# A nanobody on the helical surface of methylglyoxal synthase

The surface of methylglyoxal synthase covered by this nanobody was largely helical. It combined small and aromatic side chains with exposed methionines and several charged groups, and all three binding loops (CDR1, CDR2 and CDR3) reached it. Every structure and every change in binding described here came from computation, with no laboratory measurement.

Target sequence: MKIALIAHDKKKDDMVSFAYAYKPIFEQHELFATGTTGLRVMEATGLAVTRYQSGPLGGDQEIGAMIAKNALDMVIFFRDPLTAQPHEPDVNALLRLCDVYAIPLATNMASAEMLMHALNRGDLDYRKFRK

Starting nanobody: EVQLVESGGGLVQPGGSLRLSCAASGSLSGILLMAWYRQAPGKGRELVAGIYMFGLTEYADSVKGRFTISRDNAKNTLYLQMNSLRPEDTAVYYCAFPKYDPEEGKVVEYWGQGTLVTVSS

Co-folded model of the target and the binder:
């Protein structure tokens, strides 16, 4: 399965902690991330991650293109709901793309934990027939 | 800094039960994974059971249906209920959790000192 990892600045520590906690599952899949998030995950966990540009430098658009091509099976996007985001329209575009293409999306740790266990059970295998 | 102290080990007959405890000296809030590992003499350390932040659990195949992991956040304590014990469950049992240190860019693993479980007739 192909999984995108995205985090706002204040959530990057949480994303790294999450990636480490779920490393045995993540190791079995292809990981994609924006540059800074990807680097921190790789350095802390040793996971293989395909890194795009940082979000402000076009990384969100690169992830969005993968969603539009049905090239992602899951998106984990830890959003900061309490801080004004300079690129809020880009964030909303990513969420909308997940809705349009029915990509499983988690925007917080509780939802992400549930999706990881669903992934490990094979509950996302139906996506192999939608490509 | 968090310190972990395991207790509840001992000698027990096959088919018996034990409950292990792991007391933490600090808050466990925000810890995404806590786990029990075991190490038998002459073998590597293996995962026995894990519990995630929101209560989802995992178990080694060798202990499924016999062991139950749980935690009590109010008491800062992790538990392992071990039922239907077998001689192959004989090991030193450790509680552990990883914590990401963003200033160092590393994960620090916190480990207890271990508690011995011996299953023997």
């Amino acid at each position: 399965m192909k999984i995108a990892l995205i985090a706002h600045d204040k959530k990057k520590d949480d994303m790294v902690s999450f990636a480490y906690a779920y490393k045995p599952i993540f190791e079995q899949h292809e990981l994609f991330a924006t540059g800074t998030t990807g680097l921190r995950v790789m350095e802390a966990t040793g996971l293989a991650v395909t890194r795009y540009q940082s979000g402000p430098l076009g990384g969100d658009q690169e992830i969005g293109a993968m969603i539009a091509k049905n090239a992602l099976d899951m998106v984990i996007f830890f959003r900061d709901p309490l801080t004004a985001q300079p690129h809020e329209p880009d964030v909303n575009a990513l969420l909308r793309l997940c809705d349009v293409y029915a990509i499983p999306l988690a925007t917080n740790m509780a939802s992400a934990e549930m999706l990881m266990h669903a992934l490990n059970r094979g509950d996302l295998d139906y996506r192999k027939f939608r490509k | 800094e968090v310190q972990l102290v395991e207790s509840g080990g001992g000698l027990v007959q096959p088919g018996g039960s034990l409950r292990l405890s792991c007391a933490a000296s600090g808050s466990l809030s925000g810890i995404l994974l806590m786990a029990w590992y075991r190490q038998a003499p002459g073998k590597g350390r293996e995962l026995v059971a894990g519990i995630y932040m929101f209560g989802l659990t995992e178990y080694a195949d060798s202990v499924k249906g016999r062991f139950t992991i749980s935690r009590d956040n109010a008491k800062n304590t992790l538990y392992l209920q071990m039922n239907s014990l077998r001689p192959e469950d004989t090991a030193v049992y450790y509680c552990a959790f990883p914590k990401y240190d963003p200033e160092e860019g590393k994960v620090v693993e916190y480990w207890g000192q271990g508690t011995l479980v011996t299953v023997s007739s």

Residues are numbered sequentially along each chain, without an antibody numbering scheme. All mutations were in the nanobody, and each variant was built on, and compared with, the best design so far.

## CDR2 and the helix carrying target Glu113

The first variant changed leucine 56 to tyrosine, at a CDR2 position that lay against the target's Glu113 and His117. It was predicted to boost binding and became the best design so far. Tyrosine kept both contacts and added target Met114, probably because its broad ring covered more of the helix.

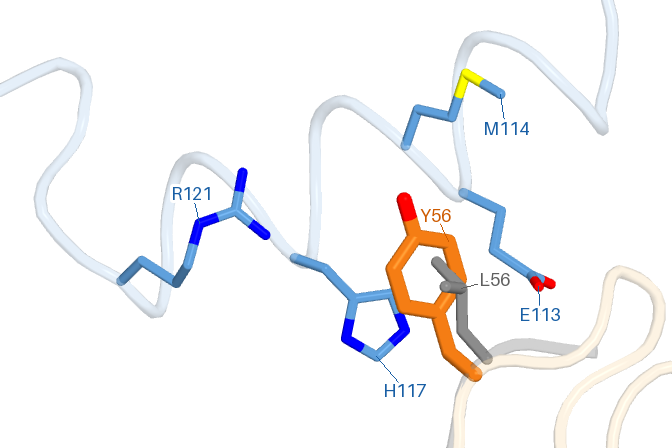
Leucine 56 to tyrosine beside Glu113, Met114 and His117, with the old side chain gray, the new one orange and target residues blue. Dashes in these pictures mark polar contacts in a single prediction; only those that persist from model to model count as bonds in the text.

Mutating tyrosine 56 to glutamate replaced the ring spanning those three target residues. The variant came out far behind in the prediction and yielded no reliable pose. An acid beside target Glu113 may have added repulsion to the loss of packing.

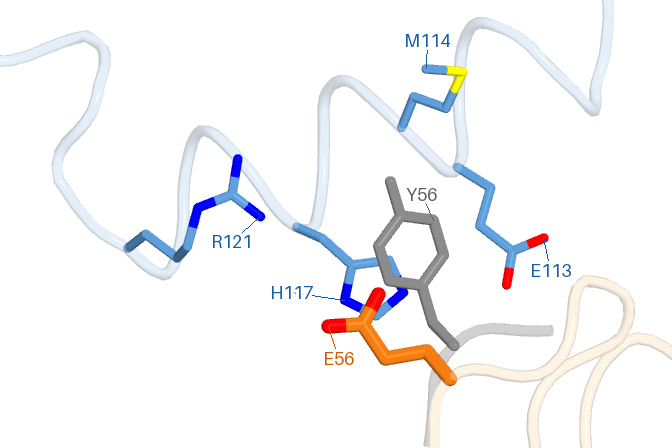
Tyrosine 56 to glutamate, with target Glu113, Met114 and His117.

At the same contact, changing tyrosine 56 to proline was predicted to diminish binding. Proline touched only target His117, suggesting that its small ring could not reach across the patch. Elsewhere, binder Tyr52 gained target Ala21, and binder Tyr100 lost target Ser17.

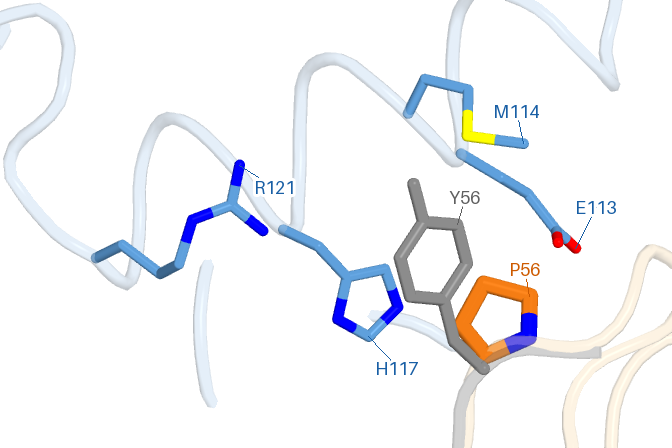
Tyrosine 56 to proline, near target Glu113, Met114 and His117.

Next came phenylalanine 54 to tryptophan. The phenylalanine rested on the target's Met109, Ala110 and Glu113, and its backbone hydrogen-bonded to Glu113. This variant came out behind in the prediction. Tryptophan retained all those interactions, so the contacts did not explain the loss.

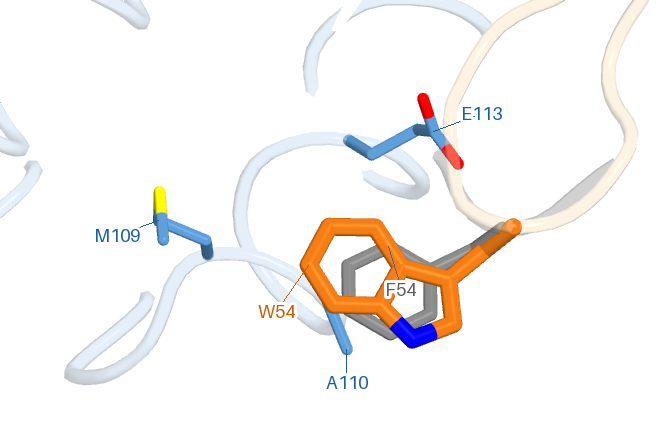
Phenylalanine 54 to tryptophan, with target Met109, Ala110 and Glu113.

The mutation of tyrosine 52 to isoleucine removed a CDR2 ring that touched the target's Tyr22, Glu113 and His117. Predicted binding was sharply diminished, and no dependable complex emerged. A shorter, branched side chain presumably could not bridge the two target helices as the ring had.

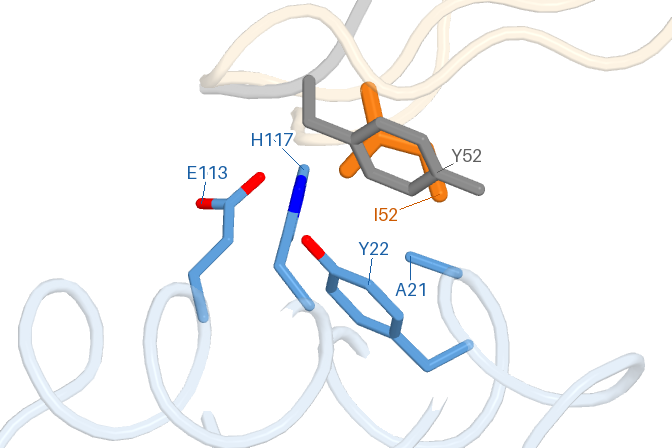
Tyrosine 52 to isoleucine, among target Ala21, Tyr22, Glu113 and His117.

## CDR1, CDR3 and the helix carrying target Ser17

In CDR1, leucine 32 to isoleucine altered a residue nestled against the target's Ser17, Phe18, Ala21 and Met109. It came out ahead in the prediction and was carried forward. Isoleucine kept these contacts except Phe18, which reappeared in later models. The gain was therefore not explained by added contacts, although the different branching may have fitted better.

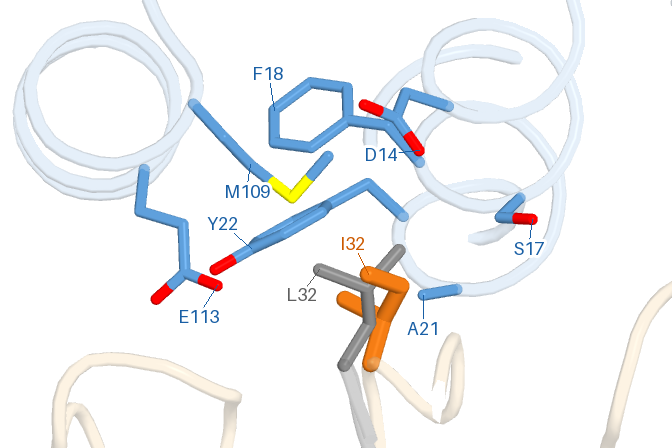
Leucine 32 to isoleucine, with target Ser17, Phe18, Ala21 and Met109.

One variant combined glycine 30 to isoleucine, tyrosine 100 to phenylalanine and glycine 105 to lysine. Gly30 only grazed target Ser17, and Gly105 target Glu43 and Ala44. Tyr100, in CDR3, lay on the target's Asp13, Val16, Ser17 and Ala44 and hydrogen-bonded to Arg40. The combination was predicted to diminish binding. Ile30 reached target Met109 and Lys105 brushed Arg40, but Phe100 retained only Asp13 and Val16, and binder Pro102 left Asp13. The missing hydroxyl was a plausible cause, though it was not isolated.

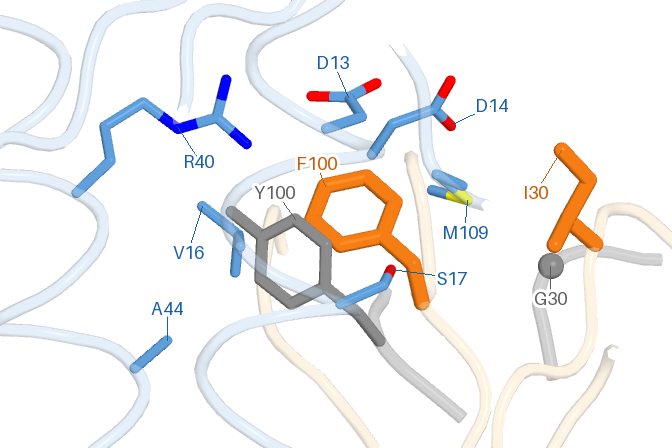
Tyrosine 100 to phenylalanine and glycine 30 to isoleucine, with target Asp13, Val16, Ser17, Arg40 and Met109.

Leucine 33 to proline, tyrosine 52 to leucine and glutamate 109 to phenylalanine followed together. Leu33 then lightly touched target Ala21, Tyr52 contacted Ala21, Tyr22 and His117, and Glu109 hydrogen-bonded to target Tyr20. The variant fell far behind in the prediction, without a trustworthy pose. Losing the ring at 52 may have sufficed, but the proline or the removal of glutamate could also have contributed.

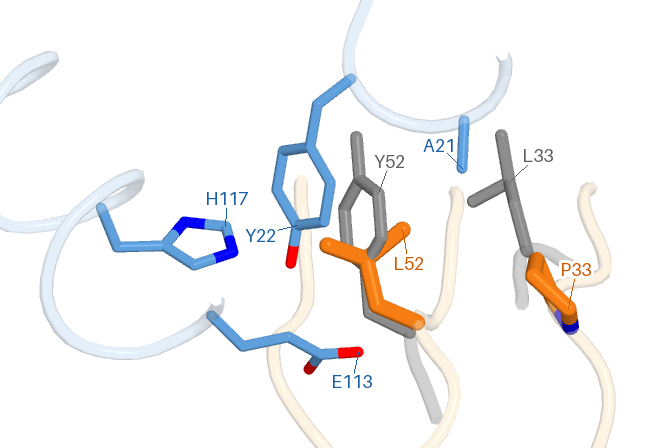
Tyrosine 52 to leucine and leucine 33 to proline, laid onto the earlier design's pose near target Ala21, Tyr22 and His117.

A single mutation, tyrosine 100 to threonine, replaced the ring that extended from target Asp13 to Arg40 and Ala44. It was predicted to diminish binding. Threonine touched target Asp13 and hydrogen-bonded to Ser17, but lost Val16, Ala44 and Arg40, while binder Pro102 again left Asp13. A hydroxyl apparently could not substitute for the ring's reach.

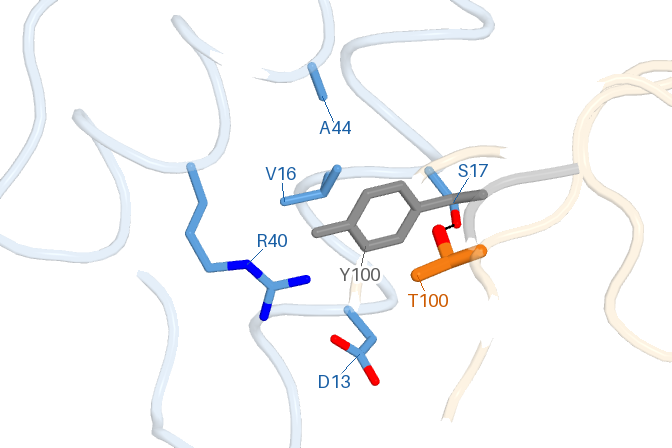
Tyrosine 100 to threonine, with target Asp13, Val16, Ser17, Arg40 and Ala44.

Also in CDR3, aspartate 101 to tyrosine and glutamate 104 to arginine accompanied valine 107 to isoleucine. Only the valine had a steady contact, with target Tyr20. This variant came out ahead in the prediction, and all three mutations were kept. Ile107 extended to target Ala44 and binder Leu33 settled against Ala21, while Tyr101 and Arg104 made no lasting contact. Extra packing may have helped, as might a less acidic loop, but the effects could not be separated.

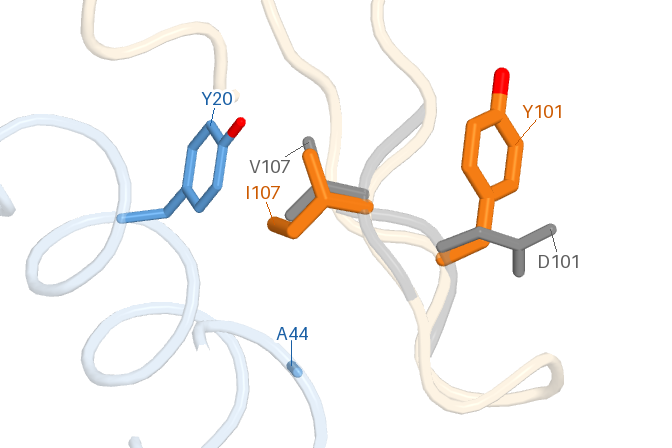
Valine 107 to isoleucine and aspartate 101 to tyrosine, with target Tyr20 and Ala44.

Tyrosine 56 to phenylalanine, glutamate 58 to arginine and tyrosine 100 to arginine were then combined. Tyr56 covered target Glu113, Met114 and His117, Glu58 had no stable partner, and Tyr100 contacted target Asp13, Val16, Ala44 and Arg40. The predicted result was greatly diminished binding. Phe56 preserved its contacts, and Arg58 skimmed target Pro24. Arg100 formed a salt bridge with target Asp13 but lost the other partners, and neighbouring CDR3 contacts shifted. The new charge pair seemingly failed to compensate, although no single mutation could be blamed.

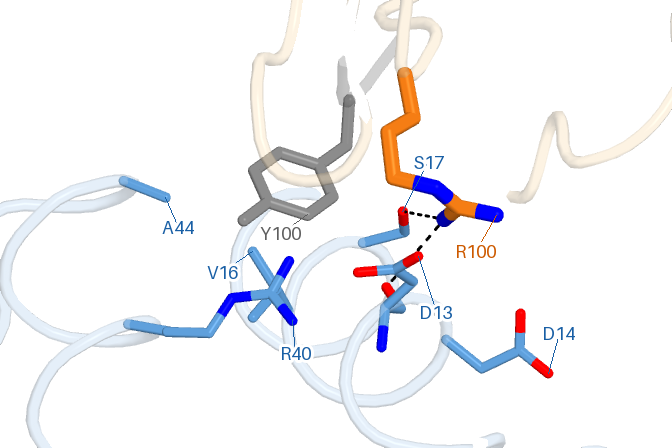
Tyrosine 100 to arginine, near target Asp13, Val16, Arg40 and Ala44.

## CDR2 and the flanking loops

Glutamate 58 to glutamine neutralised a CDR2 residue with no regular target contact. Predicted binding was essentially unchanged, and the mutation was not retained. Glutamine also found no partner, suggesting that this charge mattered little.

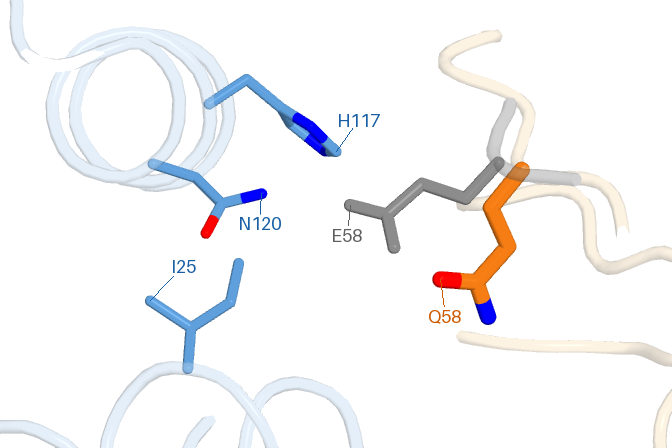
Glutamate 58 to glutamine, with target Ile25, His117 and Asn120.

Phenylalanine 54 to tryptophan was repeated in the updated design, where the phenylalanine still lay on target Met109, Ala110 and Glu113. This time it came out far behind in the prediction, with no credible pose. Both results were compatible with a site poorly suited to the larger ring, but why the penalty grew was unclear.

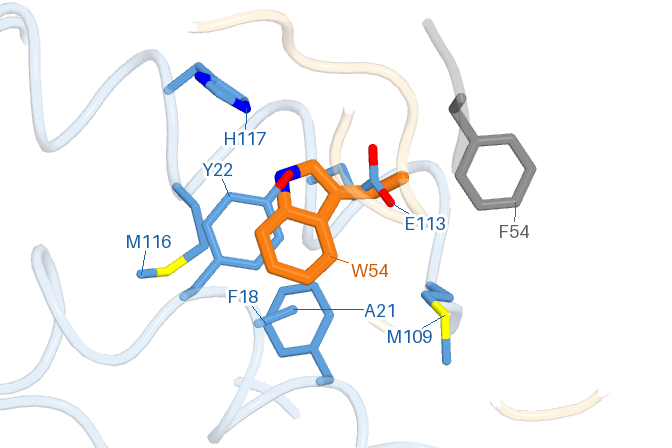
Phenylalanine 54 to tryptophan, laid onto the earlier design's pose near target Met109, Glu113 and His117.

Another variant joined leucine 33 to lysine, tyrosine 52 to serine and proline 102 to tyrosine. Leu33 touched target Ala21, Tyr52 met Ala21, Tyr22 and His117, and Pro102 rested on Asp13. Binding was predicted to diminish markedly. New hydrogen bonds ran from Lys33 to the backbone of target Ala21, from Ser52 to Glu113 and from Tyr102 to Arg40. However, the packing at 52 vanished, binder Met53 lost its backbone hydrogen bond to Glu113, and Ile107 left Ala44. These losses probably outweighed the polar gains.

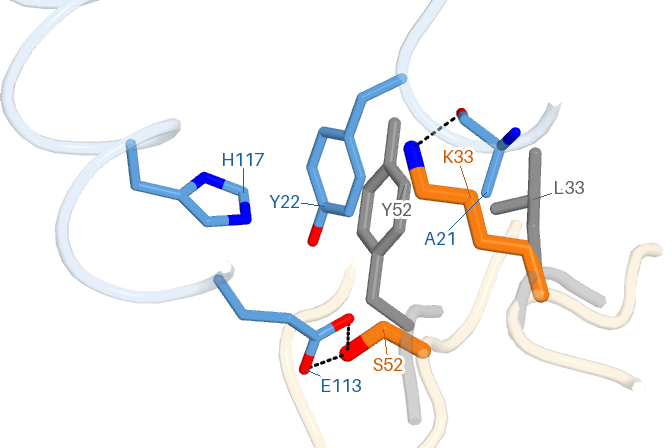
Tyrosine 52 to serine and leucine 33 to lysine, with target Ala21, Tyr22, Glu113 and His117.

Phenylalanine 54 to asparagine, tyrosine 56 to phenylalanine and tyrosine 100 to leucine together altered the rings on target Met109, His117 and Val16, respectively. The variant finished far behind in the prediction and could not be placed reliably. Removing two aromatic rings at once was the likeliest reason.

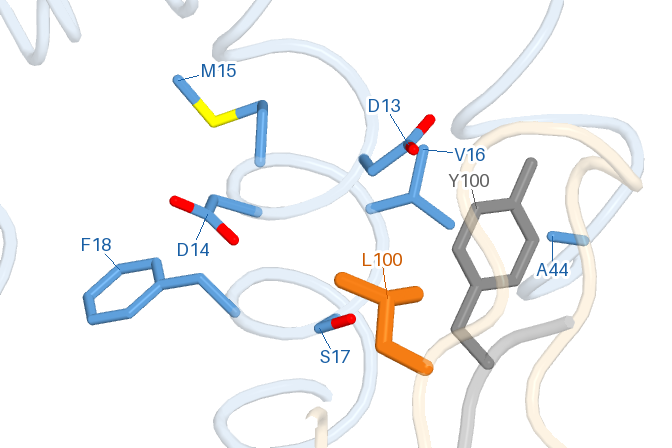
Tyrosine 100 to leucine, laid onto the earlier design's pose near target Asp13, Val16, Ser17 and Ala44.

Leucine 33 to glutamate changed only the CDR1 residue lying on target Ala21. It was predicted to diminish binding severely, leaving no convincing pose. An alanine methyl offers a carboxylate no partner, so burying the charge was probably costly.

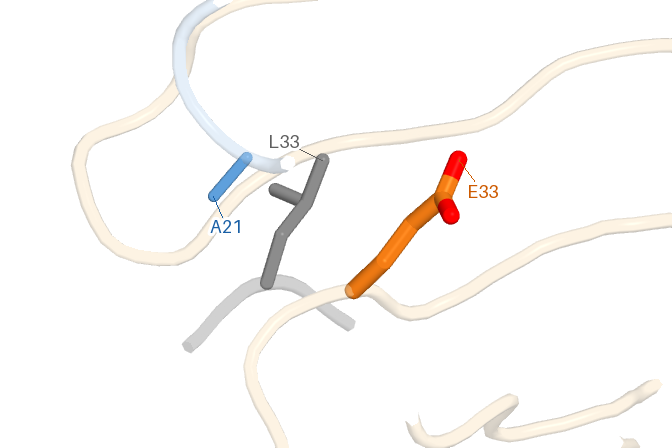
Leucine 33 to glutamate, beside target Ala21.

Isoleucine 32 to tyrosine was combined with phenylalanine 54 to asparagine and tyrosine 56 to phenylalanine. Ile32 contacted target Ser17, Phe18, Ala21 and Met109, while the two rings covered the stretch from Met109 to His117. The prediction put this variant far behind, with its placement uncertain. Crowding at 32 or lost packing at 54 could each have been responsible.

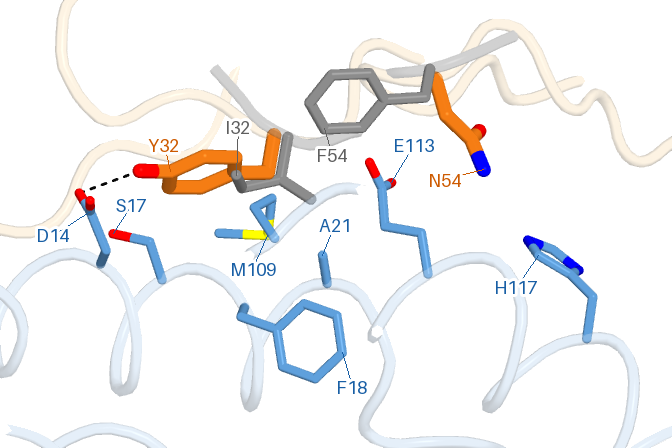
Isoleucine 32 to tyrosine and phenylalanine 54 to asparagine, with target Phe18, Ala21, Met109 and Glu113.

## The interface as a whole

The best design overall carried Ile32, Tyr56, Tyr101, Arg104 and Ile107. It came out far ahead of the starting nanobody in the prediction, although confidence in its modelled interface was only moderate.

Final nanobody: EVQLVESGGGLVQPGGSLRLSCAASGSLSGIILMAWYRQAPGKGRELVAGIYMFGYTEYADSVKGRFTISRDNAKNTLYLQMNSLRPEDTAVYYCAFPKYYPERGKIVEYWGQGTLVTVSS

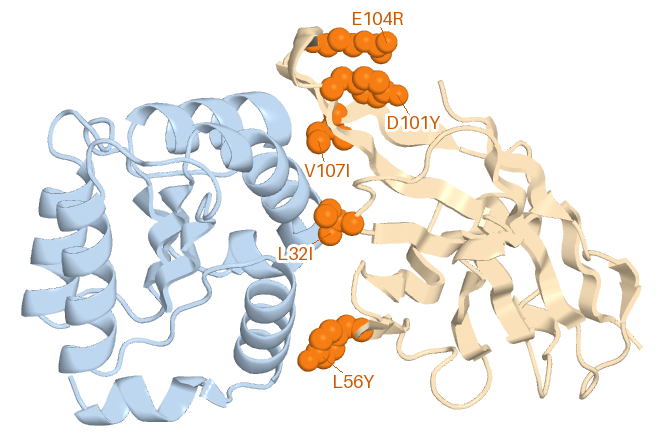
The final complex, with the target pale blue, the binder pale orange and side chains differing from the start as orange spheres.

The predictions favored broad packing across the target's helices. In CDR2, this meant tyrosine at 52 against target Ala21, Tyr22 and His117, phenylalanine at 54 on Met109 and Ala110, and tyrosine at 56 over Glu113, Met114 and His117. The backbone at binder positions 53 and 54 hydrogen-bonded to target Glu113. In CDR1, aliphatic side chains suited the area around target Ala21, with isoleucine at 32 and leucine at 33. In CDR3, the predictions favored tyrosine at 100, whose ring covered target Val16 and Ala44 while it hydrogen-bonded to Arg40. Binder Ile107 and Glu109 engaged target Tyr20, though neither was tested alone.

The predictions disfavored acids at binder positions 33 and 56, proline at 56, tryptophan at 54, and non-aromatic replacements at 52 or 100. Variants that gave up the packing of these rings fared worse even when they gained a hydrogen bond or salt bridge.